Student: The starting design is a nanobody against an HPr-rel-A system PqqD family peptide chaperone from Sphaerotilaceae. How does it sit?

Target: MIHWRLGGLTSLHWQHFDGDWVIYDDGSGQTLAADPVIAGALMALESGCSTLADIEAQVRRDLQIDADGDLNERLADGLAFLSQIGLIEAGAE

Nanobody: QVQLVESGGGLAQAGGSLRLSCAASGRTSSIKTYAWFRQPPGKEREFVAAGFWSEGLAYYADSVKGRFTISRDNAKNTVYLQMNSLKPEDTAVYYCAAALRKFALRPEEFDYWGQGTQVTVSS

Tutor: The structures here are models, so every effect on binding is a prediction rather than a measurement. Numbering runs sequentially along each chain.

The nanobody's CDR2 and adjoining framework run along a target strand, with backbone hydrogen bonds from Gly56, Ala58 and Tyr60 to the target's Asp35, Ala33 and Thr31. Nearby, the target's helical Phe81 is surrounded by Phe52, Leu57 and Tyr59 from CDR2 and Phe103 and Leu105 from CDR3. The target's Asp77 forms a salt bridge with our Lys102 and also lies near our Glu55. This design is our initial baseline.

Student: How does a variant with Tyr59 to Phe and Phe103 to Leu rank against it?

Tutor: Far below, in the predictions. Tyr59 hydrogen-bonds to the target's Gln30 and packs against Gln30, Phe81 and Ile85, while Phe103 rests on Asp77 and Phe81. The variant removes a hydroxyl from one and the ring from the other, and has no reliable pose. Either loss could be responsible.

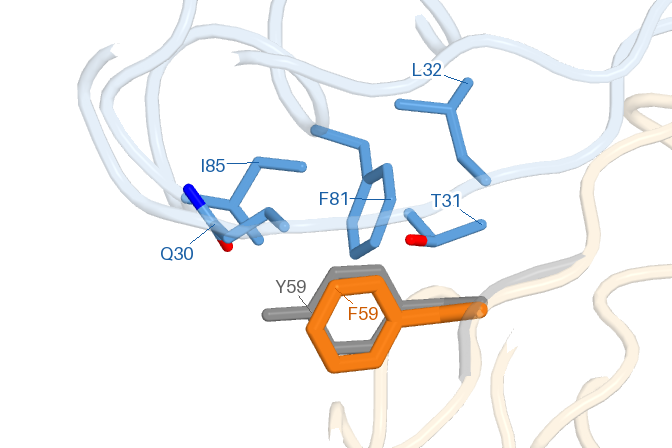
Tyr59 to Phe, overlaid on the baseline pose near Gln30, Phe81 and Ile85, with the old side chain gray, the new one orange and target residues blue. Only one of the repeated predictions is pictured each time, with dashes for its possible hydrogen bonds; the text goes by what most predictions agree on, which may be fewer bonds.

Student: Is Phe103 to Lys favourable or unfavourable for binding?

Tutor: Strongly unfavourable, as modelled, with no convincing placement on the target. Lysine might seem a good partner for the target's Asp77, but a flexible, charged chain probably cannot replace a flat ring against Phe81.

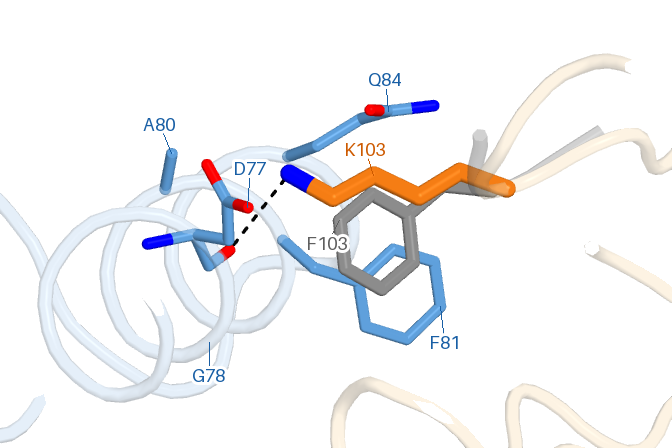
Phe103 to Lys, with the target's Asp77, Gly78 and Phe81.

Student: Does Leu57 to Met enhance binding?

Tutor: Yes, it is predicted to. Leucine touches the target's Ala34, Ile38 and Phe81; methionine keeps Ile38 and Phe81 and trades Ala34 for Leu32. Its longer, unbranched chain may fit this hydrophobic patch more easily. Our Glu55 also gains a backbone hydrogen bond to the target's Arg74. Met57 joins the baseline.

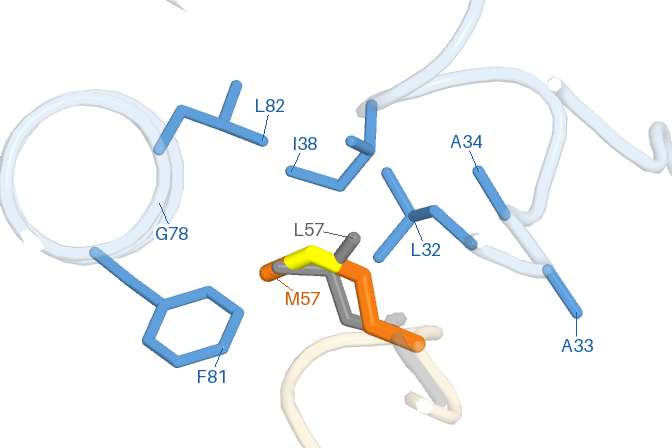
Leu57 to Met, among the target's Leu32, Ala34, Ile38 and Phe81.

Student: How does Tyr59 to Trp with Leu105 to Arg affect affinity?

Tutor: It probably lowers it sharply, since the model finds no dependable pose. Both original residues touch the target's Phe81. Tryptophan may be too bulky for tyrosine's place beside Gln30, and arginine brings charge to a nonpolar contact, but their effects cannot be separated.

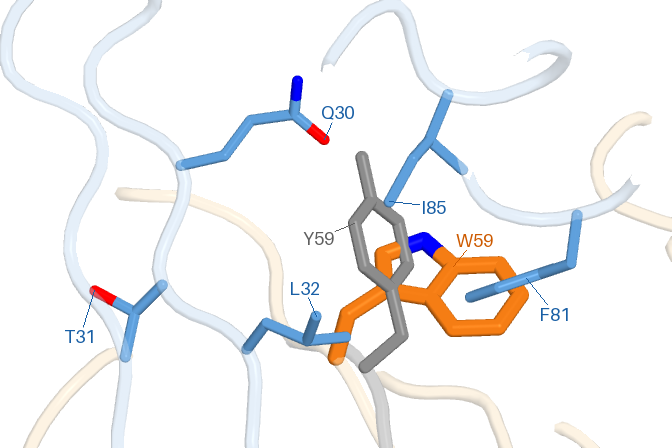
Tyr59 to Trp, near the target's Gln30, Phe81 and Ile85.

Student: Would Phe103 to Leu alone improve our hit?

Tutor: No, it is a large predicted setback, and the pose becomes uncertain. Leucine is still hydrophobic, so the contact with the target's Asp77 and Phe81 seems to need the size or flat face of a ring. This change could by itself account for the earlier result with Phe59.

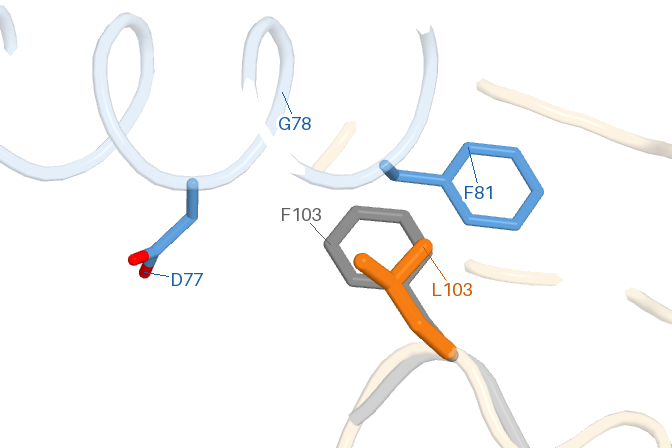
Phe103 to Leu, overlaid on the baseline pose by the target's Asp77, Gly78 and Phe81.

Student: Where does Glu55 to Tyr with Gly56 to Tyr rank?

Tutor: Far below the baseline in computed binding, without a trustworthy pose. In the baseline these residues make backbone hydrogen bonds to the target's Arg74 and Asp35. Removing Glu55's charge near Asp77 sounds helpful, but the large rings may crowd the loop, and glycine can adopt backbone angles that tyrosine resists.

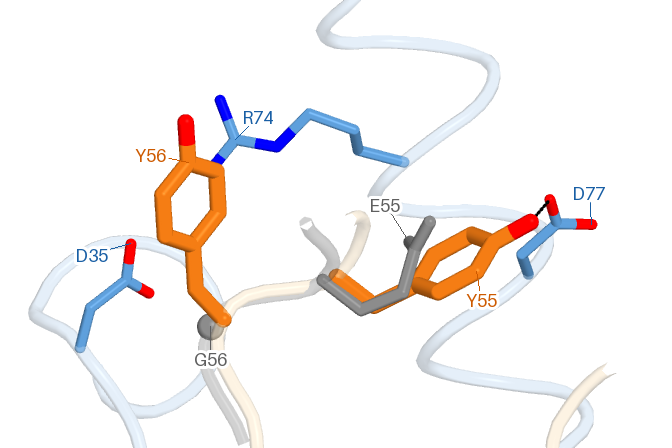
Glu55 to Tyr and Gly56 to Tyr, near the target's Asp35, Arg74 and Asp77.

Student: Is Ser54 to Gly with Phe103 to Tyr favourable?

Tutor: Favourable, the predictions say. Position 54 only grazes the target's Arg74, before and after. Tyr103 keeps the ring contacts with Asp77 and Phe81 and adds Gly78, while our Met57 now reaches the target's Leu82. The extra packing suggests tyrosine helps, though glycine could contribute by relaxing the loop. Both enter the baseline.

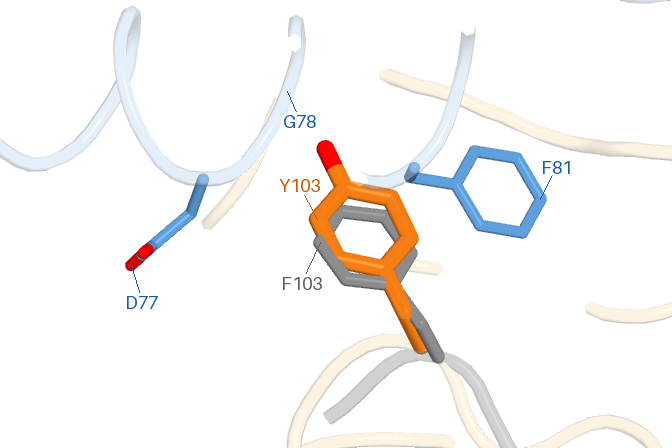
Phe103 to Tyr, against the target's Asp77, Gly78 and Phe81.

Student: Is binding enhanced by Gly54 to Gln with Gly56 to Asn?

Tutor: No, it is expected to be greatly diminished, and no clear pose emerges. Gly54 hardly meets the target, whereas Gly56 pairs its backbone with the target's Asp35. Adding side chains may distort the turn that presents this bond, though either change could do that.

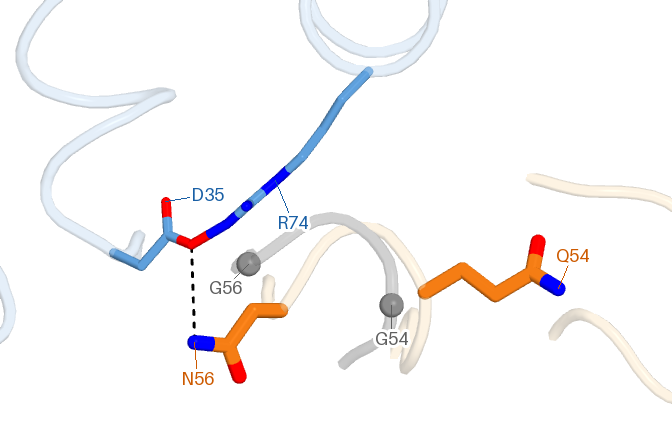
Gly54 to Gln and Gly56 to Asn, near the target's Asp35 and Arg74.

Student: What do Met57 to Leu and Tyr103 to Phe together do to affinity?

Tutor: They lower the predicted affinity. Leu57 regains the target's Ala34 but gives up Leu32 and Leu82, Phe103 loses Gly78, and the backbone bond from our Glu55 to Arg74 disappears. Gly54 is still present, so it does not sustain the advantage without these residues.

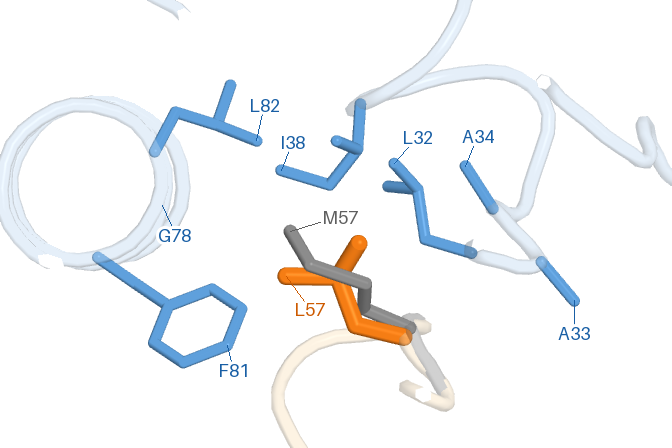
Met57 to Leu, among the target's Leu32, Ala34, Ile38, Phe81 and Leu82.

Student: Would swapping in Gly56 to Ile and Tyr59 to Met be an improvement?

Tutor: No, the model makes it a major setback and cannot place it with confidence. Branched isoleucine may strain the backbone that meets the target's Asp35. Methionine lacks tyrosine's hydroxyl for Gln30 and its ring for Leu32, Phe81 and Ile85. Both explanations are plausible.

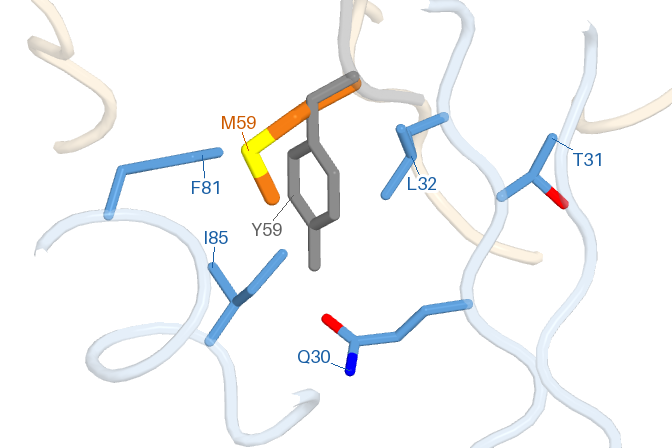
Tyr59 to Met, overlaid on the baseline pose by the target's Gln30, Leu32, Phe81 and Ile85.

Student: How should Gly54 to Tyr with Tyr103 to Asn be ranked?

Tutor: Far below the baseline in predicted binding, despite new contacts. Tyr54 packs against and hydrogen-bonds to the target's Glu73 and Arg74. Asn103 bonds to the backbone of Asp77 and still touches Phe81, but no longer packs on Asp77 or Gly78. Our Glu55 and Lys102 now press against Asp77, and Glu55 loses its bond to Arg74. My inference is that added polar contacts, which must compete with water, do not repay the loss of the ring at 103.

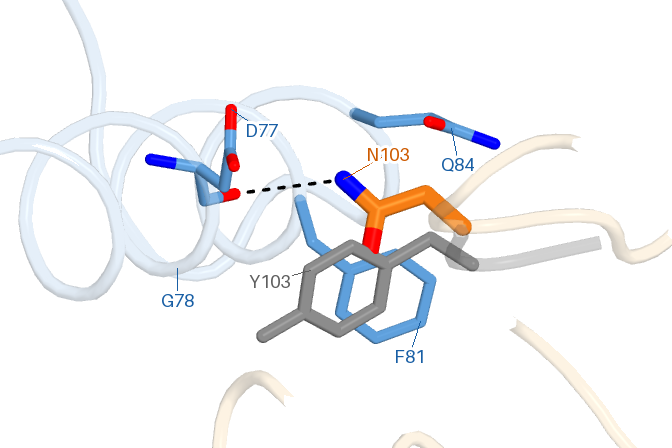
Tyr103 to Asn, beside the target's Asp77, Gly78 and Phe81.

Student: Is Tyr103 to Asp with Leu105 to Phe favourable or unfavourable?

Tutor: Very unfavourable in the model, leaving no credible pose. Aspartate removes the ring and would put a negative charge by the target's Asp77. Phenylalanine might crowd leucine's place against Phe81, but this pair cannot tell us how it would fare alone.

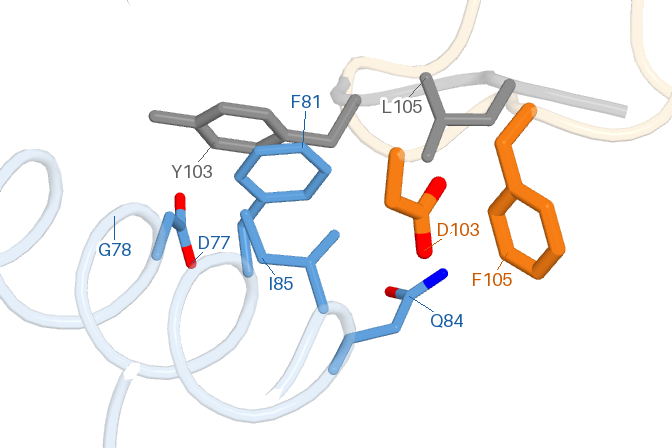
Tyr103 to Asp and Leu105 to Phe, overlaid on the baseline pose near the target's Asp77, Phe81 and Ile85.

Student: Do Ala58 to Gly and Leu105 to Val enhance binding?

Tutor: No, predicted binding is essentially unaltered. Gly58 keeps the hydrogen bond to the target's Ala33, which needs only backbone atoms, and Val105 still touches Phe81. Both positions seem to tolerate a smaller residue. The baseline stays as it is.

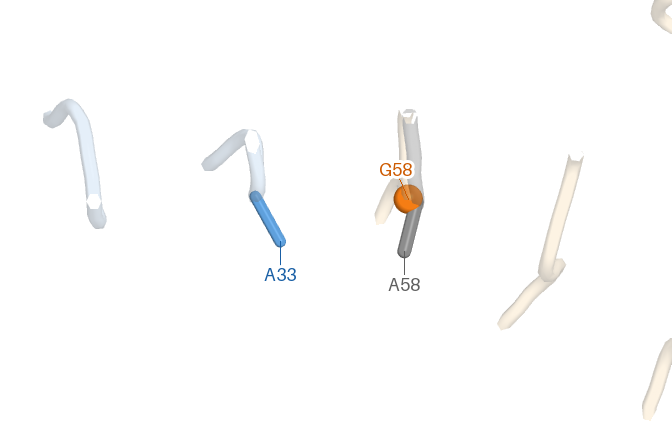
Ala58 to Gly, opposite the target's Ala33.

Student: How does affinity respond to Met57 to Leu with Ala58 to Ser?

Tutor: The model leaves it about unchanged, so the baseline stands. Ser58 preserves the backbone bond to the target's Ala33. Leu57 loses Leu82 and gains Ala34, while keeping Leu32, Ile38 and Phe81. Methionine's advantage therefore seems to depend on its neighbours. The earlier drop with Leu57 may owe something to losing Tyr103, although serine could be compensating here.

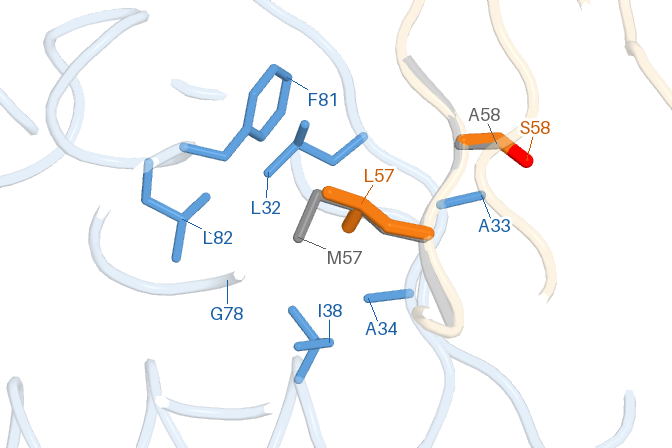
Met57 to Leu and Ala58 to Ser, near the target's Leu32, Ala33, Ile38 and Phe81.

Student: Would Ala58 to Leu with Tyr59 to Pro improve the hit?

Tutor: No, it is computed to be a severe setback, with no settled pose. Proline removes the ring and hydroxyl that meet the target's Gln30, and its constrained backbone could upset the neighbouring strand pairing. Leucine may also be too large opposite Ala33.

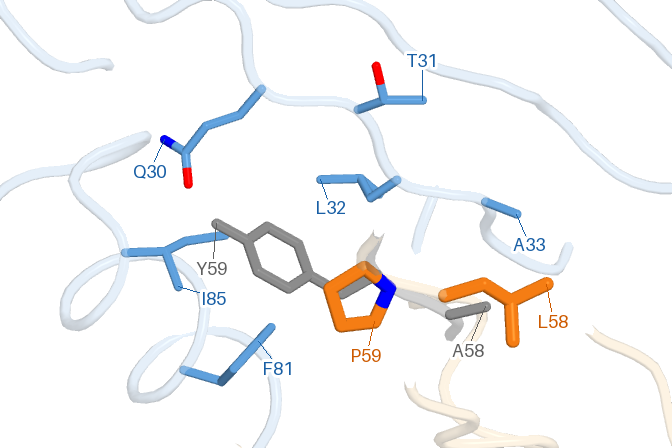
Ala58 to Leu and Tyr59 to Pro, overlaid on the baseline pose near the target's Gln30, Ala33 and Phe81.

Student: Where does Trp53 to Phe with Glu55 to Gln rank?

Tutor: Above the baseline, by prediction. Gln55 keeps the backbone bond to the target's Arg74 and removes the negative charge near Asp77, while our framework Lys65 regains contact with Thr31. Position 53 makes no consistent target contact with either ring. Relief of repulsion is the likeliest explanation, though Phe53 could act indirectly. Both changes are carried forward.

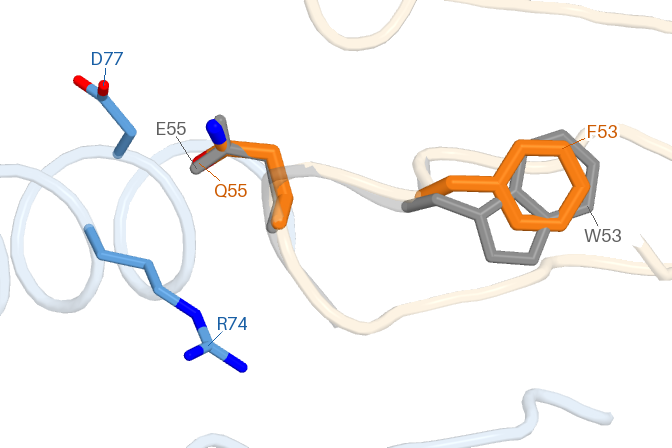
Trp53 to Phe and Glu55 to Gln, with the target's Arg74 and Asp77.

Student: Is Lys102 to His with Tyr103 to Val favourable?

Tutor: It is predicted to be highly unfavourable, and the pose is no longer reliable. In this baseline Lys102 forms salt bridges with the target's Glu73 and Asp77, which a shorter, mostly neutral histidine is unlikely to maintain. Valine also gives up the ring covering Asp77, Gly78 and Phe81, so lysine's own importance remains uncertain.

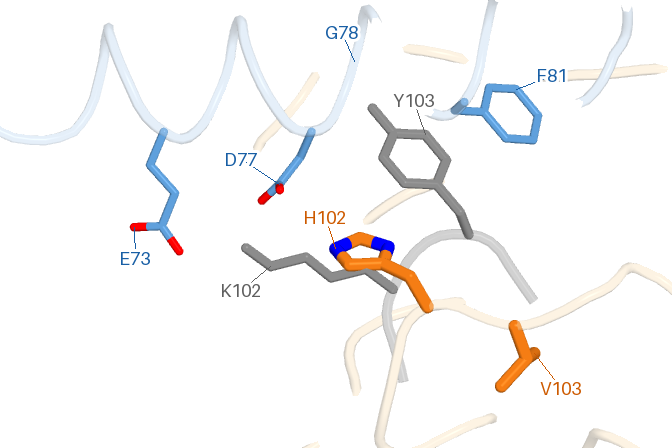
Lys102 to His and Tyr103 to Val, overlaid on the baseline pose by the target's Glu73, Asp77 and Phe81.

Student: Does Phe52 to Val enhance binding?

Tutor: No, modelled binding is much diminished, with no convincing pose. Phe52 packs against the target's Phe81, and valine is probably too short to fill that space. The ring may also help support the binder's own loops.

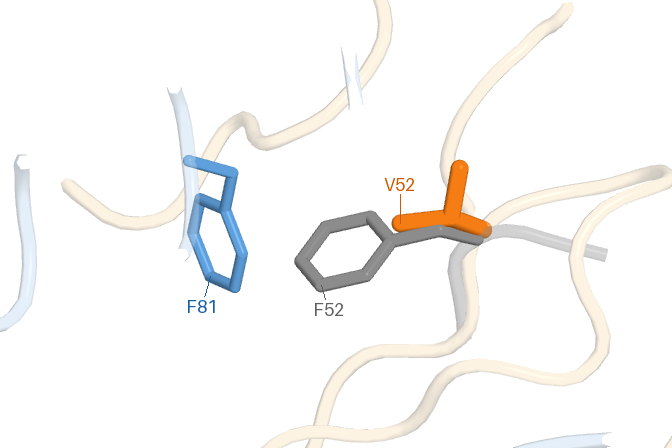
Phe52 to Val, overlaid on the baseline pose beside the target's Phe81.

Student: Which design comes out best overall?

Tutor: The one carrying Trp53 to Phe, Ser54 to Gly, Glu55 to Gln, Leu57 to Met and Phe103 to Tyr. It ranks far above the start in predicted binding, and its interface is modelled with confidence.

Its sequence: QVQLVESGGGLAQAGGSLRLSCAASGRTSSIKTYAWFRQPPGKEREFVAAGFFGQGMAYYADSVKGRFTISRDNAKNTVYLQMNSLKPEDTAVYYCAAALRKYALRPEEFDYWGQGTQVTVSS

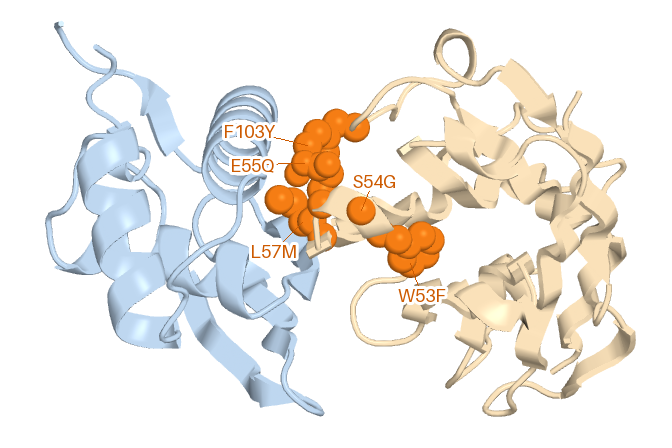
The whole final complex, with the target pale blue, the binder pale orange and side chains that differ from the start as orange spheres.

Student: So what does this target want from a binder?

Tutor: The predictions favor a hydrophobic enclosure around its Phe81. That means aromatic rings at binder positions 52 and 103, with tyrosine at 103 in the best design, methionine or in some settings leucine at 57, and an aliphatic residue at 105. They also favor keeping Tyr59 against the target's Gln30 and the backbone pairing through positions 56, 58 and 60, with glycine at 56 and a small residue at 58. Beside the target's acidic Glu73 and Asp77, they favor positive Lys102 and neutral Gln55.

Avoid non-aromatic replacements at 103 and shrinking Phe52, which have the clearest evidence from single changes. Be wary too of replacing Gly56 or Tyr59 and of placing negative charge near Asp77, although those lessons come only from paired changes.